# An antibody Fv against a Bacillaceae nucleoside kinase

Target, the nucleoside kinase: MIITYPLFIVTGISGSGKSATSLELQKIMVDLNVNVFDMDLIVNDENYQQACDNWLKIAYYSAYSGRYTVLFGHVPDPYNIEICDHFPFFSPVHYLHLYCNDEARTERLTARGKWTEKSIEYMNALSEKLVLEAQTSSPPIPAIDTSFTSPSQVAKLIKTWILKNFPK

Starting Fv: VH: QVQLLQSGAELVRPGSSVKISCKASGYTFTSRVIHWVKQRPGQGLEWIGQINPYNGVTHYNGNFRDKATLTADKSSSTAYMHLSSLTSEDSAVYFCARHDPHIDALDYWGQGTLVTVSA VL: DIQMTQSPASLSVSVGETVTITCRASENIYFLLIWYQQKQGKSPQLLVYAAKILADGVPSRFSGSGSGTQYSLKINSLQSEDFGSYYCQHSYSGLWTFGAGTKLEIK

Co-folded model of the target and the binder:
Amino acid sequence: MIITYPLFIVTGISGSGKSATSLELQKIMVDLNVNVFDMDLIVNDENYQQACDNWLKIAYYSAYSGRYTVLFGHVPDPYNIEICDHFPFFSPVHYLHLYCNDEARTERLTARGKWTEKSIEYMNALSEKLVLEAQTSSPPIPAIDTSFTSPSQVAKLIKTWILKNFPK
Amino acid sequence: QVQLLQSGAELVRPGSSVKISCKASGYTFTSRVIHWVKQRPGQGLEWIGQINPYNGVTHYNGNFRDKATLTADKSSSTAYMHLSSLTSEDSAVYFCARHDPHIDALDYWGQGTLVTVSA
Amino acid sequence: DIQMTQSPASLSVSVGETVTITCRASENIYFLLIWYQQKQGKSPQLLVYAAKILADGVPSRFSGSGSGTQYSLKINSLQSEDFGSYYCQHSYSGLWTFGAGTKLEIK
Repeated sequence: MIITYPLFIVTGISGSGKSATSLELQKIMVDLNVNVFDMDLIVNDENYQQACDNWLKIAYYSAYSGRYTVLFGHVPDPYNIEICDHFPFFSPVHYLHLYCNDEARTERLTARGKWTEKSIEYMNALSEKLVLEAQTSSPPIPAIDTSFTSPSQVAKLIKTWILKNFPK
Repeated sequence: QVQLLQSGAELVRPGSSVKISCKASGYTFTSRVIHWVKQRPGQGLEWIGQINPYNGVTHYNGNFRDKATLTADKSSSTAYMHLSSLTSEDSAVYFCARHDPHIDALDYWGQGTLVTVSA
Repeated sequence: DIQMTQSPASLSVSVGETVTITCRASENIYFLLIWYQQKQGKSPQLLVYAAKILADGVPSRFSGSGSGTQYSLKINSLQSEDFGSYYCQHSYSGLWTFGAGTKLEIK
């Protein structure tokens, strides 16, 4: 027996506003059977592929209990959520990308501390690449600019996107 | 403290095979991809392929797909490269290197293993 | 498959000179360009990643630049320890192809 249950993935690198947005989305999704998770909560530098496996197991068993799952996070190359054992049980898988301009990212990461100029520079270049990849994807991945939009407003846009893609 | 320690030099005959080891220490072995690189005497670097020790997934340079087989043993924190049907063209130094996903580059390299294929 | 064209193949130069090595990709690799230094008889060492970010411990006389398909490595005021071979590599699309290398020799 195959469970065909949608999965929602909101991608975004550090500084894109994904953590704050995920917290706001949790608040406004309470009336729906939807789990909202930040993948970074259990991901560390040593366990990216394993973390993907674990999050998909949680999403899989949540689907059996009648709950949708929204995963917030970026999975760096060469790791890949789509090769995890439980990924084929989800159909469709909906992607949305969060990004911001370099100035907003630099400000946010500098304010956190522990980010070096080199690591911020790398993240700025990575963001540019990911935005272009979202635009050229087939189908194109919708993207939300968080540079000037509050986490609560971004969460409302994501909720609208999720509801649009709920199965009828 | 990160170290990749490779097995010693090999002198082998044409048509035989060899298995080179790369033992990792100073980090969680399964958390990083290992790459393999060939360098013939006086020549440049040639990318062979990579393996993710967590799940065994490999990617190869097409030129090496019928030549090299990459494996990893989690219990010993060791990556291996098996080279088959050796010819003089396989005489080279072979390196293993660690992939750092935060910089998307090879940050630590093994010392190299010389393979000499001689009649 | 993305081809990497590295030039020049070799250079004969003196200490104190400025050197530029170039690397051209057959298609856009965005910023995923890496430079390595290999001294005679040693393993390669990471020099530059993400086209222009110096690895820790690399002297500021080294600089990387470029975007798209065109990249370069510059060594200002070359020192005696800088002689050896230099390689570019891309990491785009999961294939990690090297350029042919540049041998930097003392004149």

The site spans target D45–D53 and P76–I83, which mainly face VH, and a helical stretch from K118 to E133, which faces VL. Residues are numbered sequentially along each chain, without an antibody numbering scheme. All structures and binding outcomes here are computed predictions, not measurements. Each variant is compared with the parent, the best design at that point.

## Aromatic contacts in CDR-L3 and CDR-H2

The binder bearing VL Y92→F is predicted to hold the target far less well than the parent. Y92 rests against target K129, whereas the variant has no reliable docked position. The deleted hydroxyl has no evident hydrogen-bond partner, so the contacts leave the drop unexplained.

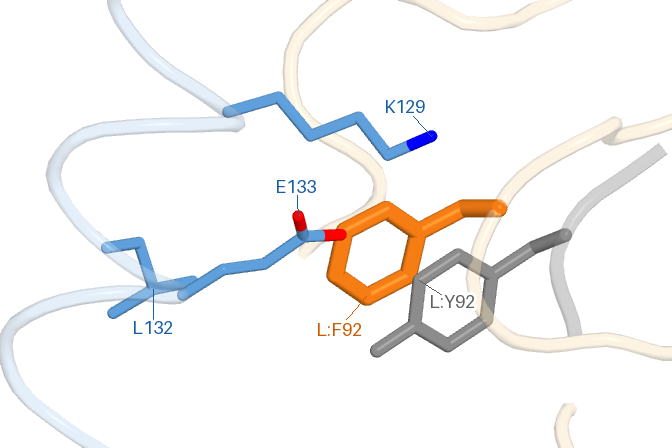
VL Y92→F beside target K129, L132 and E133, with the old side chain gray, the new one orange and target residues blue. Only one of the repeated predictions is pictured each time, with dashes for its possible hydrogen bonds; the description keeps to bonds found in a majority of the models.

Predicted affinity for the VH Y54→H variant falls sharply. Y54 lies along target Q49 and Q50 and hydrogen-bonds to D53. With histidine, the complex cannot be placed with confidence. The shorter side chain may be unable to cover the glutamines and still reach the aspartate.

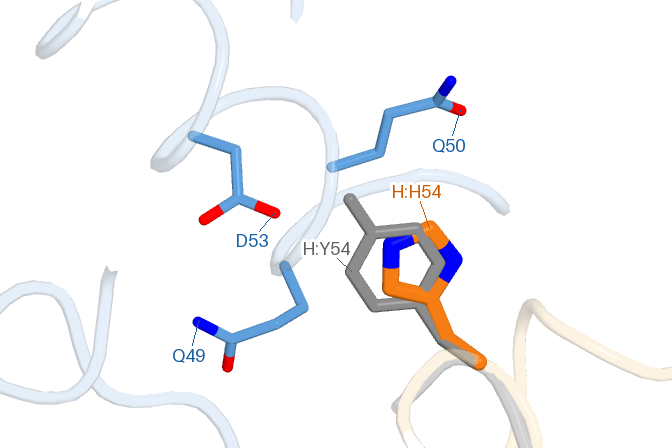
VH Y54→H, overlaid on the parent's pose, with target Q49, Q50 and D53.

## The rim around target I83 and E128

After VH V57→Y and VL Y30→A together, predicted affinity improves. VH Y57 keeps the valine's contact with target I83, offering it a broader surface. VL position 30 moves from target K129 and L132 to E128 and K129.

Nearby, VL N28 reaches target L132 and VH D104 touches and hydrogen-bonds to Y122, while VL F31 leaves Y122, A125 and L126. Neither substitution can be credited alone, and both carry forward.

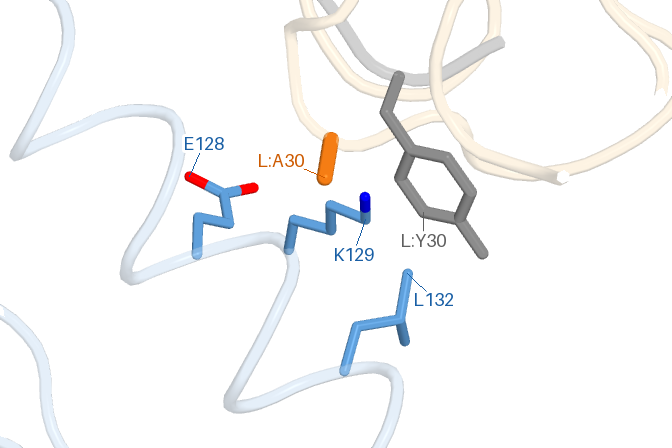
VL Y30→A with target E128, K129 and L132.

With VL A30→L in place, the binder is expected to underperform the parent. Leucine trades target E128 and K129 for L132. VL F31 regains helix contacts, but VL N28 loses target L132 and VH D104 loses Y122. This largely reverses the previous rearrangement, suggesting that a small residue at 30 lets the loop sit better. Alanine stays.

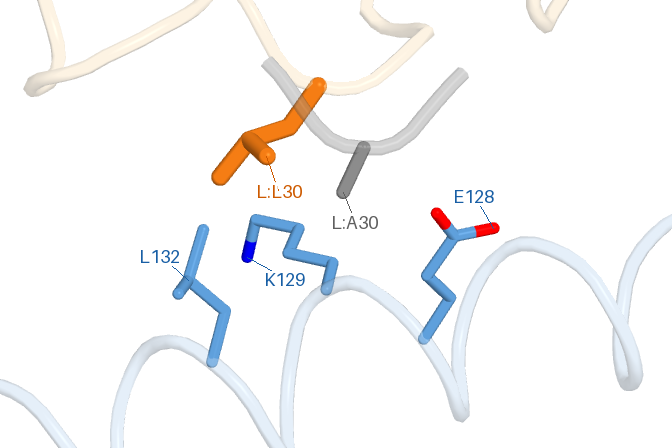
VL A30→L with target E128, K129 and L132.

## The D77 loop and the helix face

The binder bearing VL G94→R is predicted to grip the target far better than the parent. Glycine has no lasting contact. Arginine forms a salt bridge with target D77, hydrogen-bonds to the backbone of P78 and Y79, and lies against N80. Its long, positive side chain plausibly suits a loop offering both a carboxylate and backbone carbonyls. Although VH D104 loses its hydrogen bond to target Y122, this becomes the parent.

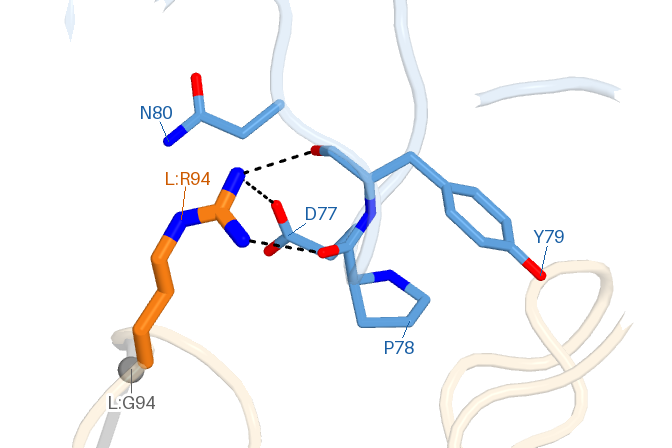
VL G94→R with target D77, P78, Y79 and N80.

Predicted affinity for the variant with VL F31→K and L32→I goes up. F31 touches target A125 and E128, whereas lysine concentrates on E128 and adds a salt bridge. I32 keeps the leucine's contact with target K129 and picks up A125. VL K52 loses its salt bridge to target E121. Charge pairing or better nonpolar fit could explain the gain, and both substitutions are kept.

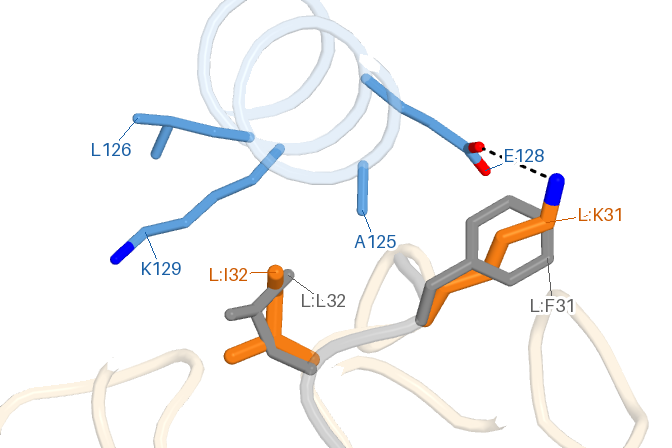
VL F31→K and L32→I with target A125, L126, E128 and K129.

## Around target Y122 and K129

After VL Y49→K, computed affinity is reduced. This framework tyrosine sits against target Y122, while lysine finds no steady partner. VL D56 loses its salt bridge to target K118, and VH D104 swaps Y122 for a salt bridge with K129. VL A50 reaches Y122, but apparently cannot replace an aromatic ring. Y49 stays.

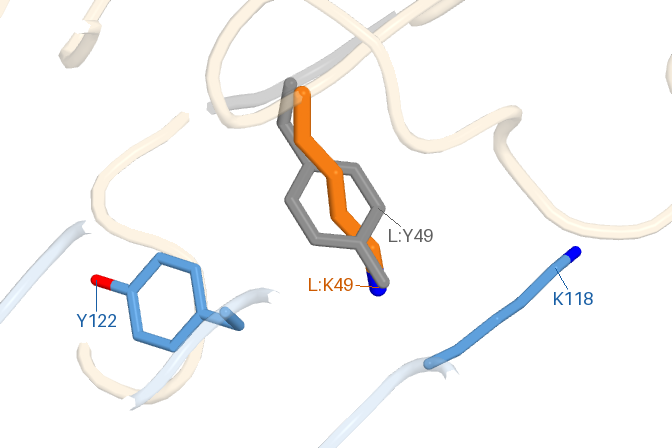
VL Y49→K with target K118 and Y122.

With VL A30→Y and I32→L in place, the binder is predicted to fall far short of the parent. Both restore starting residues. Y30 exchanges target K129 for L132 while keeping E128, and L32 keeps K129 but loses A125.

The VL K52 bridge to target E121 returns, but VH R32 loses its bridge to D45, VH D104 leaves Y122, and VL N28 leaves L132. Bulk at 30 may again displace the loop, though position 32 could share the cost. Neither is kept.

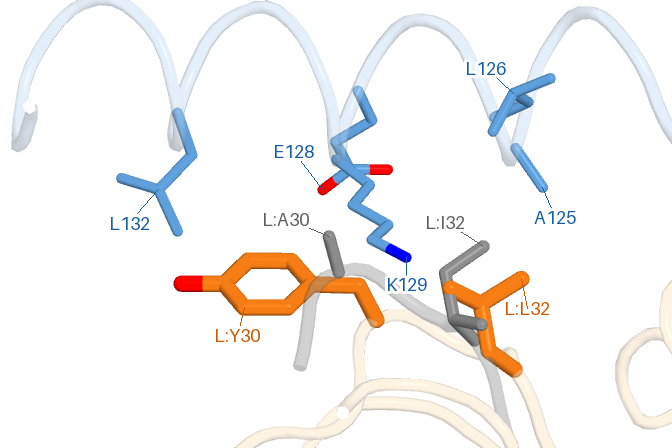
VL A30→Y and I32→L with target A125, L126, E128, K129 and L132.

The binder bearing VH D104→N and VL Y49→W is expected to bind about as well as the parent. D104 touches target Y122 and sits near the like-charged D77. Asparagine removes that charge but only grazes D77, Y122 and K129. W49 preserves the aromatic contact with Y122, and VL Y92 loses target E133. The effects may be small or may cancel, and the parent stands.

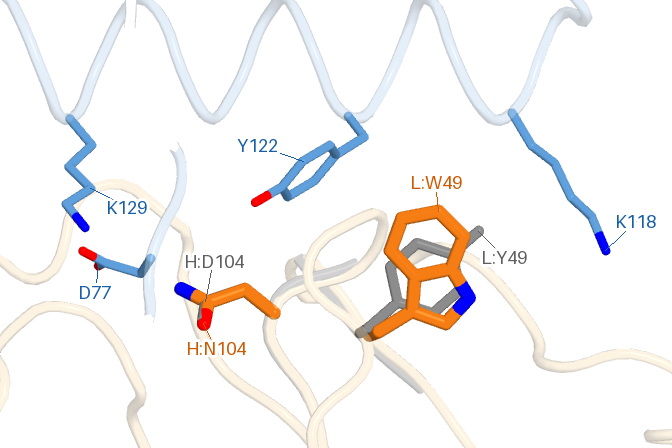
VH D104→N and VL Y49→W with target D77, K118, Y122 and K129.

Predicted affinity for the VH I103→E variant stays about the same. Both side chains merely brush target Y122, and VL A50 gains a contact there. Position 103 seems too peripheral for its charge to matter, and the substitution is set aside.

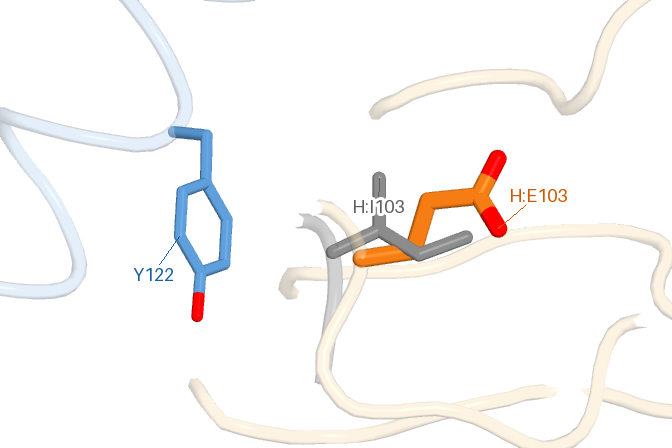
VH I103→E with target Y122.

## CDR-L1, CDR-L3 and their VH partners

After VH Y57→I and VL A30→N, modelled affinity is greatly reduced. VH I57 still meets target I83. VL N30 touches target E128 and hydrogen-bonds to its backbone, but gives up K129.

New contacts form from VH P101 to target P76, VH H102 to Y48, and VL A50 to Y122. Meanwhile VL N28 loses target L132, VL I32 loses A125, and VH D104 loses Y122. Either the missing ring or the larger residue at 30 could be responsible, and both are discarded.

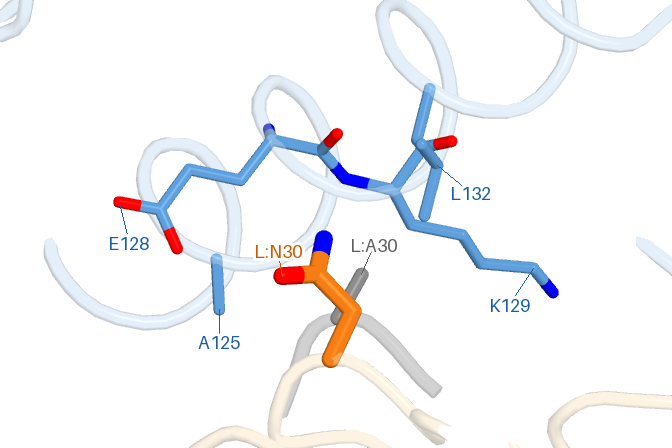
VL A30→N with target A125, E128, K129 and L132.

With VL Y92→F now made in this parent, the binder is predicted to roughly match it. Phenylalanine keeps the backbone hydrogen bond to target K129 and the contacts with K129 and L132, losing only E133. The same substitution was very costly in the starting design, so the intervening changes may have made the pose more tolerant. Y92 is retained.

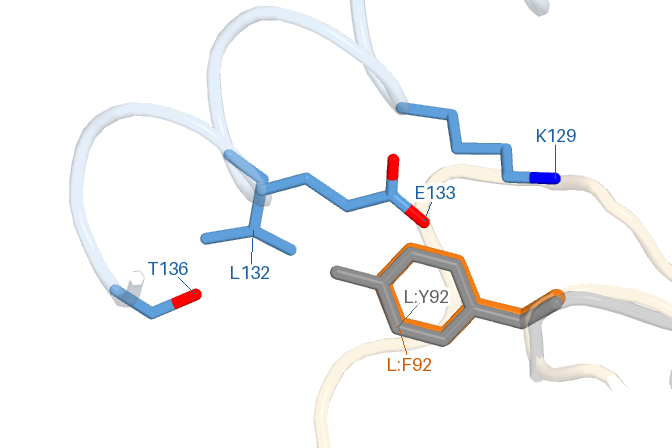
VL Y92→F with target K129, L132, E133 and T136.

The binder bearing VH I103→Q and VL K31→L is predicted to bind about as tightly as the parent. Q103, like isoleucine, only skims target Y122. L31 gives up the salt bridge to target E128 but touches both E128 and A125. Nonpolar contact may compensate, so the bridge appears dispensable. The parent is unchanged.

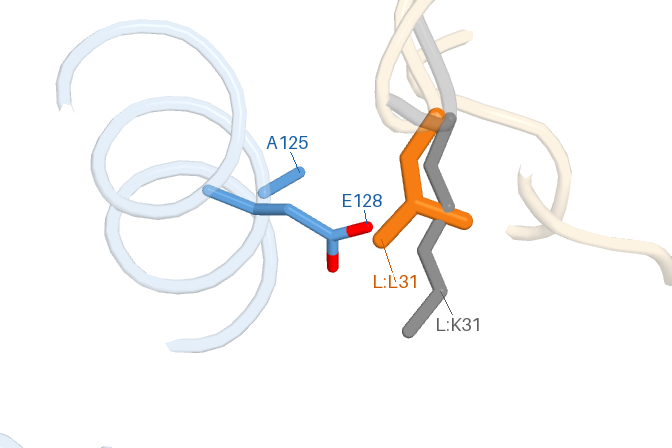
VL K31→L with target A125 and E128.

Predicted affinity for the variant with VL A30→Y and Y92→K goes down. Y30 leaves target E128, spreads over K129, L132 and E133, and hydrogen-bonds to T136. K92 holds none of the tyrosine's contacts, including the backbone bond to K129.

VL N28, VL I32 and VH D104 again lose target L132, A125 and Y122, respectively. Gains at target Y48, E121 and Y122 seem insufficient, as does taking over the ring's patch from position 30. Neither substitution is adopted.

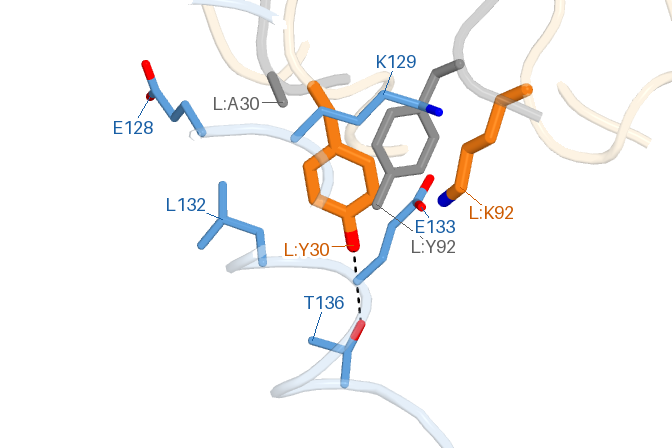
VL A30→Y and Y92→K with target E128, K129, L132, E133 and T136.

## CDR-L2 and the adjoining framework

After VL Y49→W and I53→Q, predicted affinity drops steeply. W49 keeps target Y122 and adds K118. I53 spans target K118, E121 and Y122, whereas glutamine retains only K118. VL K52 regains its bridge to target E121, but VL D56 loses its bridge to K118 and VL Y92 leaves E133.

W49 was tolerated earlier, so losing the nonpolar isoleucine is the likelier cause, although neither substitution is tested alone. The parent stands.

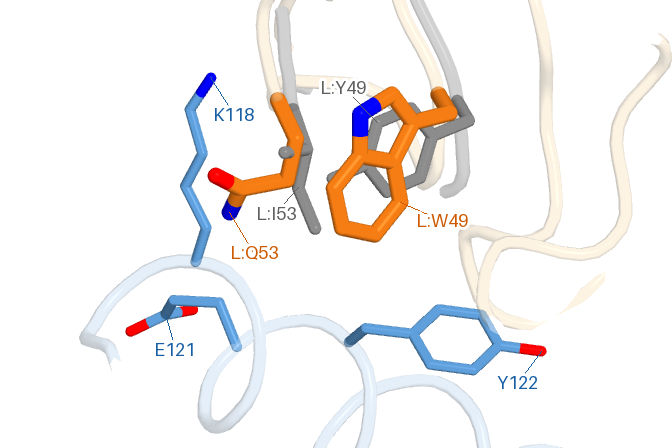
VL Y49→W and I53→Q with target K118, E121 and Y122.

## What the target favors

The best design carries VH V57→Y and VL Y30→A, F31→K, L32→I and G94→R. It has a confidently modelled interface and is predicted to bind far better than the start.

Final Fv: VH: QVQLLQSGAELVRPGSSVKISCKASGYTFTSRVIHWVKQRPGQGLEWIGQINPYNGYTHYNGNFRDKATLTADKSSSTAYMHLSSLTSEDSAVYFCARHDPHIDALDYWGQGTLVTVSA VL: DIQMTQSPASLSVSVGETVTITCRASENIAKILIWYQQKQGKSPQLLVYAAKILADGVPSRFSGSGSGTQYSLKINSLQSEDFGSYYCQHSYSRLWTFGAGTKLEIK

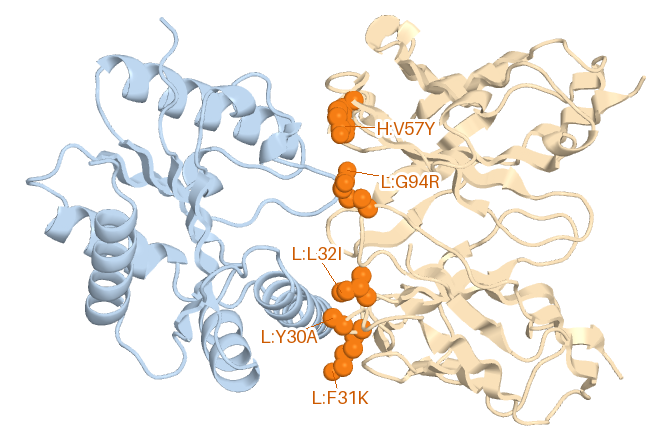
The whole final complex, with the target pale blue, the binder pale orange and side chains that differ from the start as orange spheres.

On VH, the predictions favor Y54 against target Q49, Q50 and D53, with Y57 against I83 as part of a beneficial pair. VH S31, R32, V33, H99, P101 and H102 also engage target D45, E46, P78 and Y79, but are untested. VH 103 tolerates polar replacements.

On VL, they favor arginine at 94, the clearest single gain, although its contacts with the target D77 loop are not among the steady ones in the final model. The target helix appears to prefer an aromatic at VL 49 and nonpolar I53 around Y122, a small residue at VL 30, I32 against A125 and K129, and an aromatic at VL 92. VL 31 accepts lysine or leucine.

The predictions argue against histidine at VH 54, enlarging VL 30 and lysine at VL 49, and, on paired evidence only, against lysine at VL 92 or glutamine at VL 53. An added hydrogen bond or salt bridge does not guarantee a predicted gain when neighboring contacts are lost.